# Designing a minibinder against a Eubacteriales N-acetyltransferase

Target N-acetyltransferase: MSDIELLRPLNHTGTKTIKTARLVLRRFQFSDHTDMFQWASDPDVVKYLSYAPHKTINETKAVLKSWIKNYSRATTYNWAIEFQGVVIGNIAVVTQDDECFTCHLGWQINKPYWNKGIMTEAANAVVNYLFDEVHYDRITSGCDTRNIGSSKVMQKIGMTLEGTFRRYCYQKDGSIGDKFYYAILESDRH

Starting minibinder: MKKMSEEEIREFLERNFKKYGLDPEFLREAIDIAFDIVAEDEEETLEKFIELLLSIVLQKLQFI

Here is the predicted structure of the unmutated complex.
């Protein structure tokens, strides 16, 4: 009954600035390309991601121009993670199934900022925004099973492991990977 | 080797990438961005255009 209490349509408010104890989560701006290139060109950061490390700043500029254009749509959720004046990564809604009130999160963070609770802090804030302001019911994420850092973030923000998908996808190094799939429900918070 | 106009390249890419489920407006914007950046580069090559286009597309797909 509560999941149909009839019609709380999604309130697409887009990428609003969110401040946390240490972070400013904000829209990207084009001048962020210098900071973005630092993680996008690092093979350790992108090891389990779909793209190859950027070889030139022009690849980063191209991505950033595309991301900035997307902000014209209120359904865009993509935050630059700013820490002490430096953009160190991003967290975004990658896919949306709005008819099921579900969205899928992904994130990146530059290597010097790993294991400091920073992504957990950012992800908690974004999850709360998507539940409280946008009114999603279900938020998912996933990672290669070897990506221990990302799976720990998912656990720390209260996601439940829902499955392990065997032989999910080939990785850039040609190996076949398994995938963890996590979810958190709005109802899990109450 | 026959040189393709910008419009022929767009039509070819739109036709061939439709099967991957990409939103047509997203692809069109990605193509525009890649052309703009390549036009500013001293080495204007098809390889560089493709590299830029793939950078945009693969970032879209990286989160699945």
């Amino acid at each position: 009954m509560s999941d149909i209490e009839l019609l709380r349509p999604l309130n697409h408010t887009g990428t609003k600035t969110i401040k946390t104890a240490r972070l400013v989560l904000r829209r990207f701006q084009f001048s962020d390309h210098t900071d973005m290139f630092q993680w996008a060109s690092d093979p350790d950061v992108v090891k389990y991601l779909s793209y190859a490390p950027h070889k030139t700043i022009n690849e980063t500029k191209a991505v950033l121009k595309s991301w900035i254009k997307n902000y014209s749509r209120a359904t865009t959720y993509n935050w630059a993670i700013e820490f002490q004046g430096v953009v160190i990564g991003n967290i975004a809604v990658v896919t949306q199934d709005d008819e099921c009130f579900t969205c899928h999160l992904g994130w990146q963070i530059n290597k010097p900022y790993w294991n400091k609770g920073i992504m957990t802090e950012a992800a908690n804030a974004v999850v709360n925004y998507l539940f409280d302001e946008v009114h999603y019911d279900r938020i998912t994420s996933g990672c290669d099973t070897r990506n221990i850092g990302s799976s720990k973030v998912m656990q720390k923000i209260g996601m439940t492991l829902e499955g392990t998908f065997r032989r999910y996808c080939y990785q850039k190094d040609g190996s076949i990977g398994d995938k963890f799939y996590y979810a958190i429900l709005e109802s899990d918070r109450h | 080797m026959k040189k393709m106009s910008e419009e022929e390249i767009r039509e070819f890419l739109e036709r061939n990438f439709k099967k991957y489920g990409l939103d047509p407006e997203f692809l069109r914007e990605a193509i525009d961005i890649a052309f703009d950046i390549v036009a500013e580069d001293e080495e204007e090559t098809l390889e560089k255009f493709i590299e830029l286009l793939l950078s945009i597309v693969l970032q879209k797909l990286q989160f699945i």

All structures and changes in binding described here are computed predictions, and none has been confirmed by measurement.

## Helix 2 and the C-terminal tail

The first mutant of the binder, E29W/F63N/I64Y, is predicted to bind worse than the starting design, which remains the incumbent. In the binder's tail, F63 packs against target V94, G106 and W107, while I64 and helix 2 residue E29 only graze the target. Replacing the phenyl ring with a small polar amide may cost hydrophobic contact, but the mutant has no reliable pose, and the two new aromatics could also be responsible.

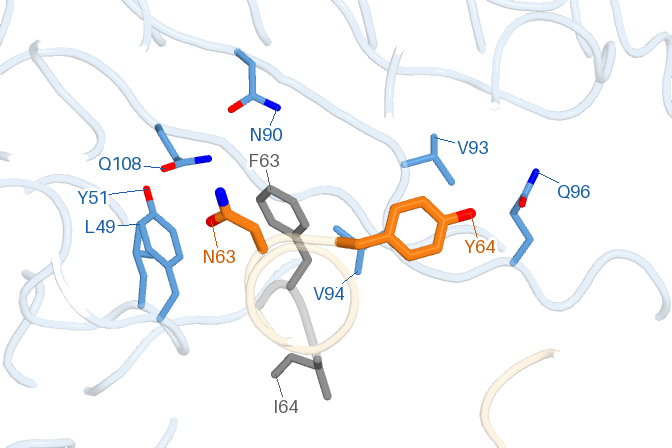
I64Y and F63N laid onto the earlier pose near target L49, Y51 and V94, with old side chains gray, new ones orange and target residues blue. Only one of the repeated predictions is pictured each time, with dashes for its possible hydrogen bonds; the description keeps to bonds found in a majority of the models.

E29N/D41S/Q62N is predicted to bind about as well as the incumbent and is not kept. On the binder, N29 rests against target K69, S41 gives up a faint contact with target N58, and N62 still hydrogen-bonds to target S50 but leaves Y51. Even a new salt bridge from binder D23 to target R73 brings no net gain.

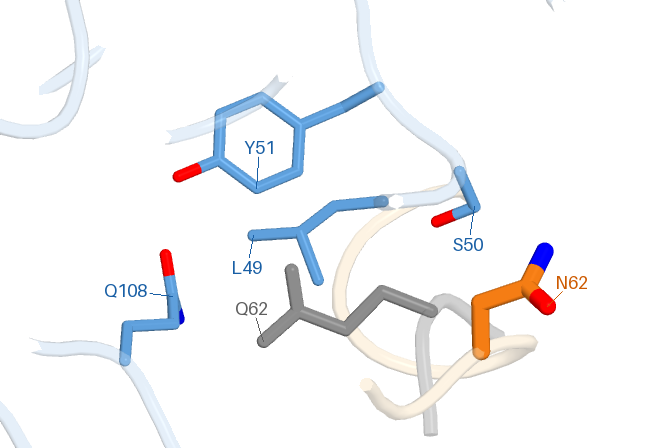
Q62N beside target L49, S50 and Y51.

E29M/Q59S leaves predicted binding essentially unchanged, and the incumbent stays. Binder M29 lies against target S66 and K69. In helix 3, the shorter S59 loses glutamine's packing on target Y51, but still touches V63 and W67 and hydrogen-bonds to the latter. These gains and losses may cancel.

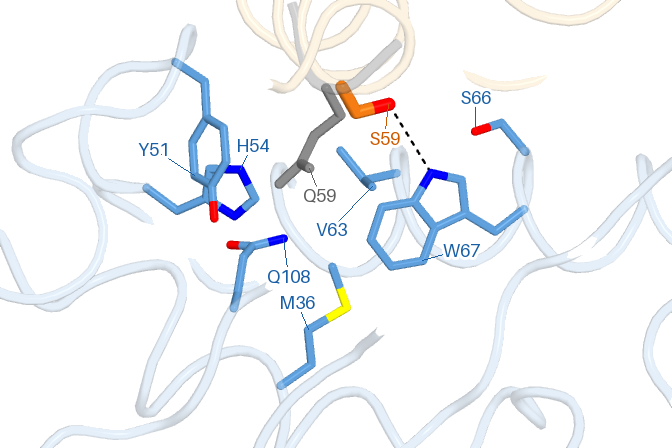
Q59S among target Y51, H54, V63 and W67.

L61I is level with the incumbent by the score and is set aside. Either isomer only brushes target S50, so the branching of this tail side chain seems to matter little.

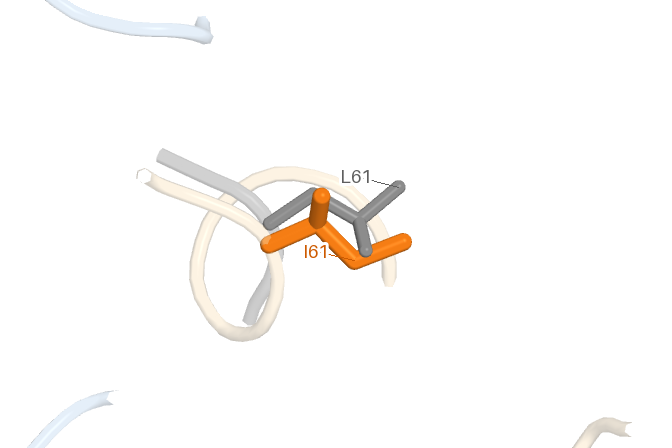
L61I, with no target residue close enough to be drawn.

L58M/L61A/I64L is likewise predicted to make no real difference and is dropped. Binder M58 keeps its backbone hydrogen bond to target S50 and its packing on Y51, adding some on S50. Binder A61 stays peripheral, and L64 forms a backbone-to-backbone hydrogen bond with target C143 to no evident benefit.

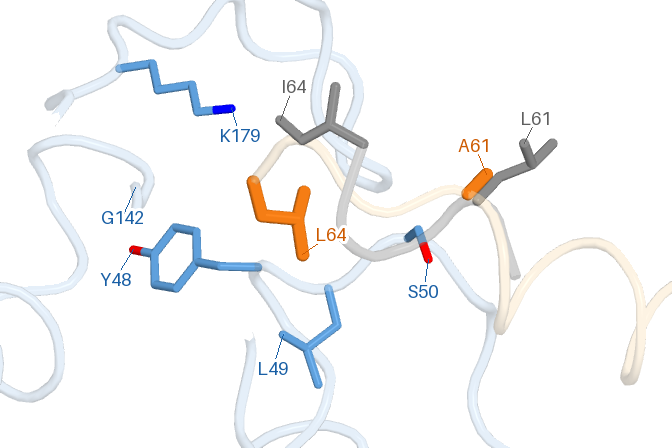
I64L and L61A near target Y48, L49, S50 and K179, with the old binder laid onto the new pose.

## Helix 3 and the target helix

K60N is predicted to strengthen binding and becomes the incumbent. The lysine, at the end of binder helix 3, hardly reaches target V94, whereas asparagine hydrogen-bonds to target S66 and N70. Binder Q59 also trades packing on target W67 for a backbone hydrogen bond to it and gains a bond to H54, while binder S55 loses packing on target E59.

This single change earns the credit. A short amide can both donate and accept hydrogen bonds, which plausibly suits these two polar target residues. Removing a positive charge near target K69 may also help.

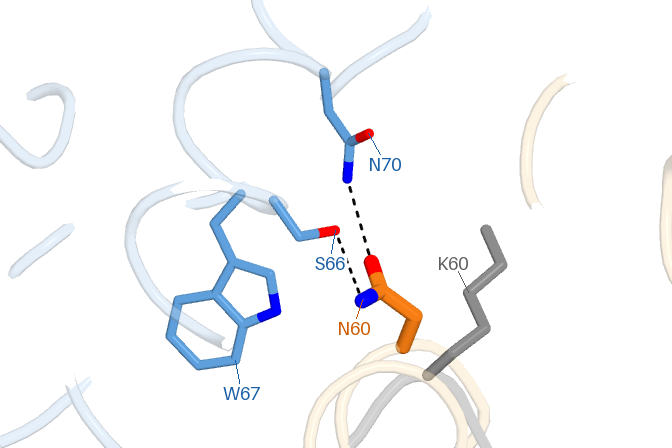
K60N with target S66, W67 and N70.

D41S/I56P/I64V is predicted to destabilize the complex severely and is discarded. In the incumbent, binder D41 now hydrogen-bonds to target N58, I56 packs on target A62 and S66, and I64 touches target G106. The mutant cannot be placed with confidence. Proline is the leading suspect, because it lacks the backbone NH needed within a helix and replaces a side chain central to the interface.

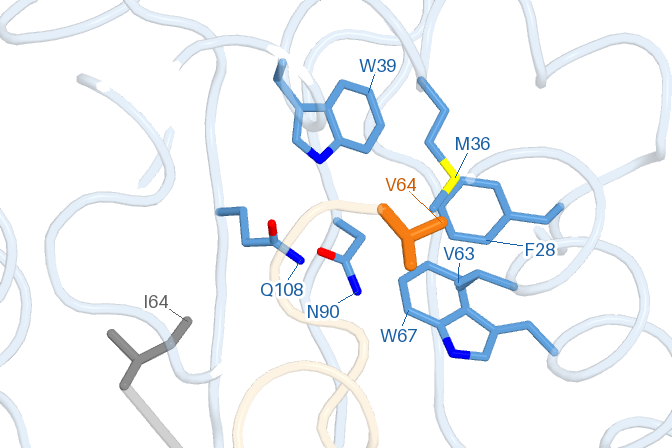
I64V laid onto the earlier pose, with target M36, W39, V63 and W67.

E51M/S55A is predicted to bind more tightly, and both changes join N60 in the incumbent. Binder E51 makes no lasting contact, but M51 packs against target E59. Binder A55 packs on that same glutamate in place of serine's hydrogen bond. The gain may come from removing a negative charge near target E59, from covering its aliphatic stem, or from alanine's preference for helices; this pair cannot separate them.

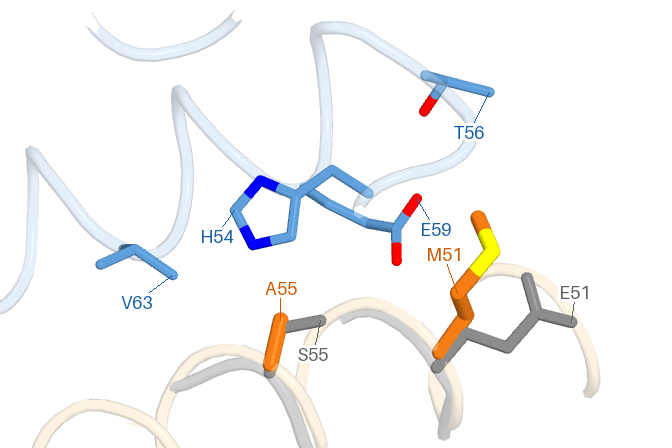
S55A and E51M around target H54, T56, E59 and V63.

M51I/L54K/Q62P is predicted to neither strengthen nor weaken binding, so it is not adopted. Binder I51 still packs on target E59, suggesting that either nonpolar side chain serves, and position 54 stays out of contact. In the tail, P62 meets target T95 where glutamine met V94, and F63 gains contact with target L49.

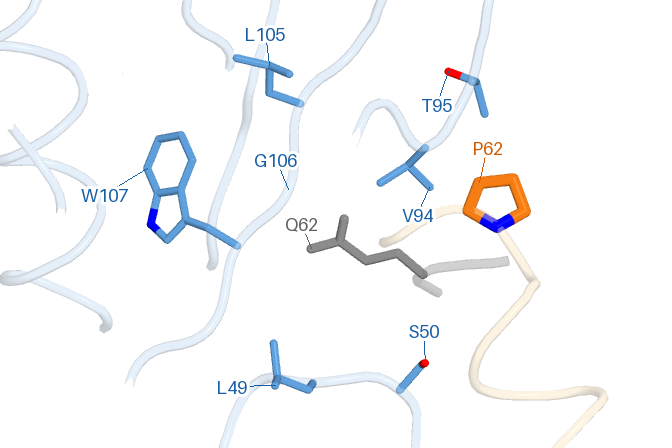
Q62P near target L49, S50, V94 and T95.

## Where helices 2 and 3 meet the target

I33V/F63S is predicted to bind much worse, and the incumbent stands. Binder I33 packs against target A62, K65, S66 and K69, while F63 at this stage rests on target S50. Both changes remove nonpolar surface, and no trustworthy pose remains. Valine is only one carbon smaller than isoleucine, so the lost ring may matter more, although neither change is tested alone.

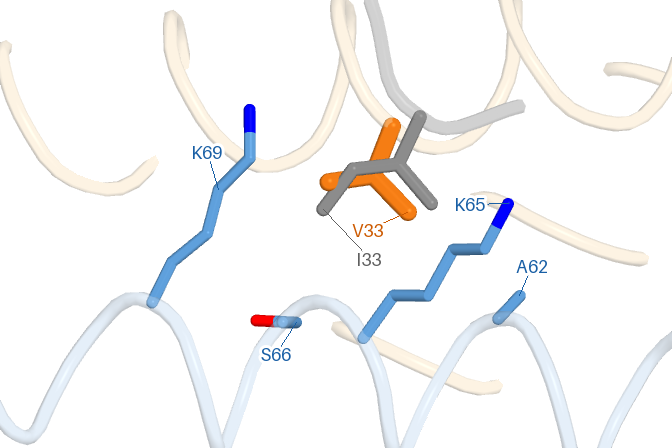
I33V facing target A62, K65, S66 and K69.

I37F/A55L is inferior by the score and is rejected. Binder F37 keeps target K61 and A62 but exchanges N58 for K65, and L55 extends beyond target E59 to Y51 and H54. Meanwhile binder M51 loses target E59, L52 loses target N58, and L58 loses its backbone hydrogen bond to target S50. The added bulk seems to push neighboring contacts apart.

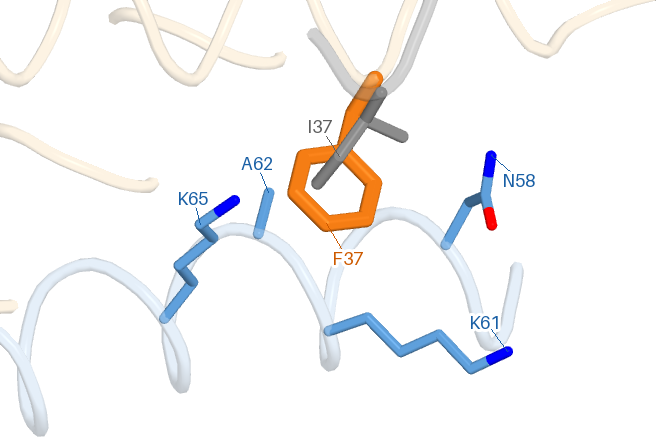
I37F against target N58, K61, A62 and K65.

With I33K/N60L, predicted binding is far weaker, and neither change is kept. There is no dependable pose to inspect, but the chemistry suggests two problems. Lysine puts a positive charge where the binder's isoleucine packed beside target K65 and K69, and a leucine side chain cannot make asparagine's hydrogen bonds to target S66 and N70.

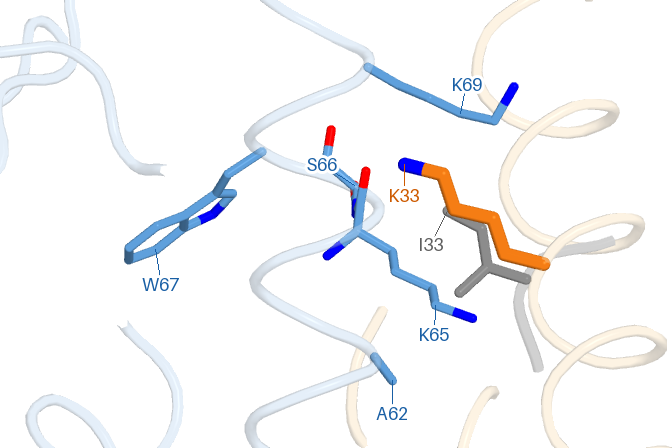
I33K laid onto the earlier pose by target A62, K65, S66 and K69.

I33Y/N60V/Q62F is also predicted to weaken binding greatly and is discarded, its placement uncertain. Tyrosine may be too large for binder I33's place over target A62, and valine again removes the amide at binder position 60. Phenylalanine replaces a glutamine that packed on target V94, with unknown effect.

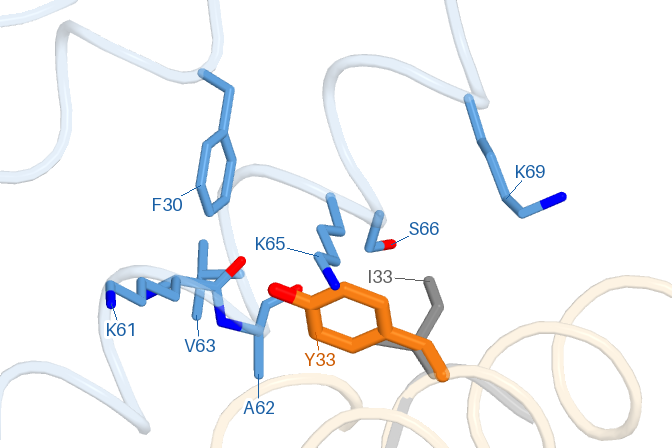
I33Y laid onto the earlier pose near target A62, K65, S66 and K69.

## Helix 3 and the flanking loops

L13V/L58K/Q62P is predicted to stabilize the complex, and all three changes enter the incumbent. Binder position 13, in helix 1, makes no steady target contact. Binder K58 preserves the backbone hydrogen bond to target S50 and the packing on Y51, presumably through its long aliphatic stem. Binder P62 shifts from target V94 to T95, and M51 picks up target K55. Proline may stiffen the tail, but it also appeared in a neutral mutant, so the source of the gain is unclear.

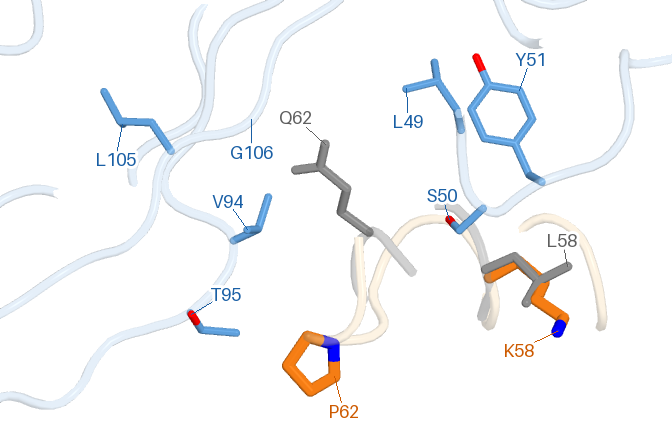
L58K and Q62P with target S50, Y51, V94 and T95.

I33E/I37Q/K58Y is predicted to bind far more weakly and is not retained. The binder's two isoleucines cover target A62 and its neighbors N58, K61, K65 and S66. Polar replacements probably spoil that packing, even with lysines nearby to attract glutamate. Without a credible pose, the effect of tyrosine at the binder's contact with target S50 and Y51 cannot be judged.

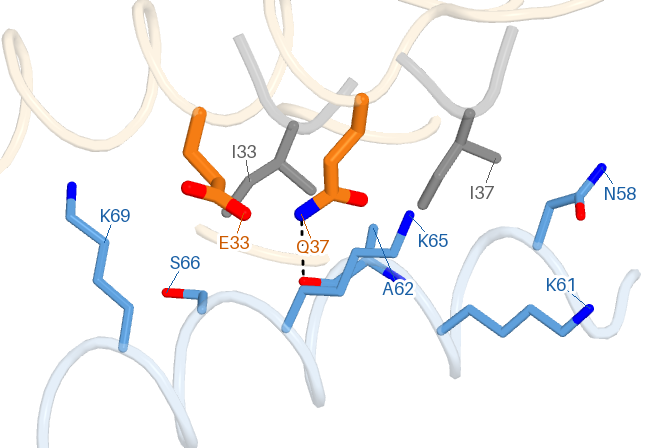
I37Q and I33E facing target N58, K61, A62, K65 and S66.

E6R/L52Y/L61N is superior by the score and becomes the incumbent. Binder positions 6 and 61 have no steady target contact before or after. Binder Y52 keeps leucine's packing on target N58 and E59 but leaves A62; a flat ring with a hydroxyl may suit this polar edge. Elsewhere, binder P62 moves from target T95 to V94, F63 gains target T95 and H104, and M51 loses target K55. Either the tyrosine or the resettled tail could account for the improvement.

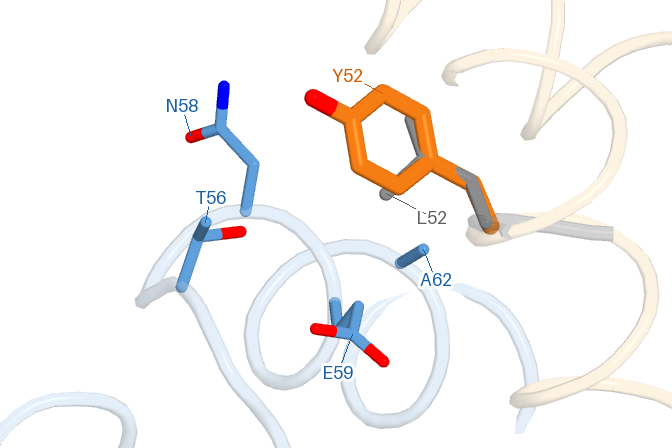
L52Y beside target T56, N58, E59 and A62.

D41E/A55L is predicted to bind much worse and is rejected. Binder E41 retains the hydrogen bond to target N58, and L55 presses on target E59 and V63, which alanine only skimmed. However, binder K58 loses its backbone bond to target S50, and F63 leaves target H104. Both A55L mutants lose that S50 bond, suggesting that leucine wedges helix 3 away from the target.

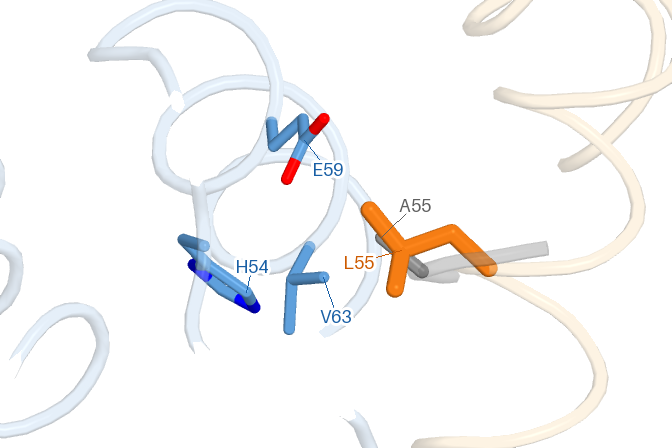
A55L against target H54, E59 and V63.

## The whole interface

The best design carries E6R/L13V/E51M/L52Y/S55A/L58K/K60N/L61N/Q62P. It is predicted to bind far better than the start, and its modelled interface is confident.

Final minibinder: MKKMSREEIREFVERNFKKYGLDPEFLREAIDIAFDIVAEDEEETLEKFIMYLLAIVKQNNPFI

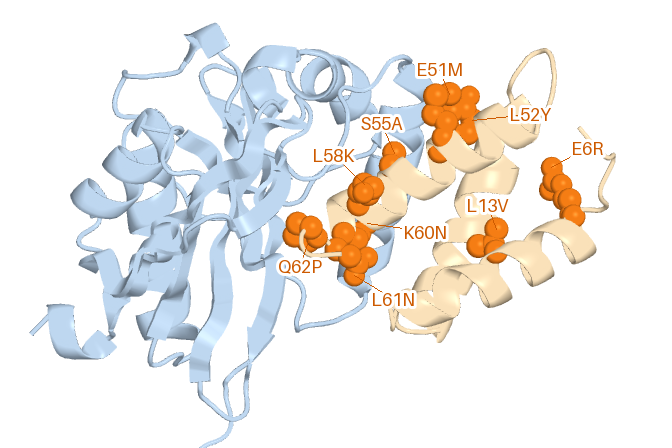
The final complex, with the target pale blue, the binder pale orange and side chains that differ from the start as orange spheres.

The predictions favor a nonpolar core of binder I33, I37 and I56 around target A62, reaching K65 and S66. Every mutant altering these isoleucines fares worse, though always alongside other changes. Beside this core, the best-supported choice is asparagine at binder position 60, hydrogen-bonding to target S66 and N70.

Around target N58 and E59, the favored binder has a nonpolar residue at 51, tyrosine at 52, a small residue at 55 and a hydrogen bond from D41. Binder Q59 bonds to target H54 and W67. At binder position 58, leucine, methionine and lysine all pack on target Y51 while the backbone bonds to S50. In the tail, P62 and F63 cover target V94, T95 and H104, although these contacts shift between designs. Binder position 61 appears permissive.

The predictions argue against polar or aromatic replacements at binder positions 33 and 37, proline at 56, leucine at 55, nonpolar residues at 60 and small polar residues at 63. A larger side chain appears to be a poor trade when its new contacts displace existing ones.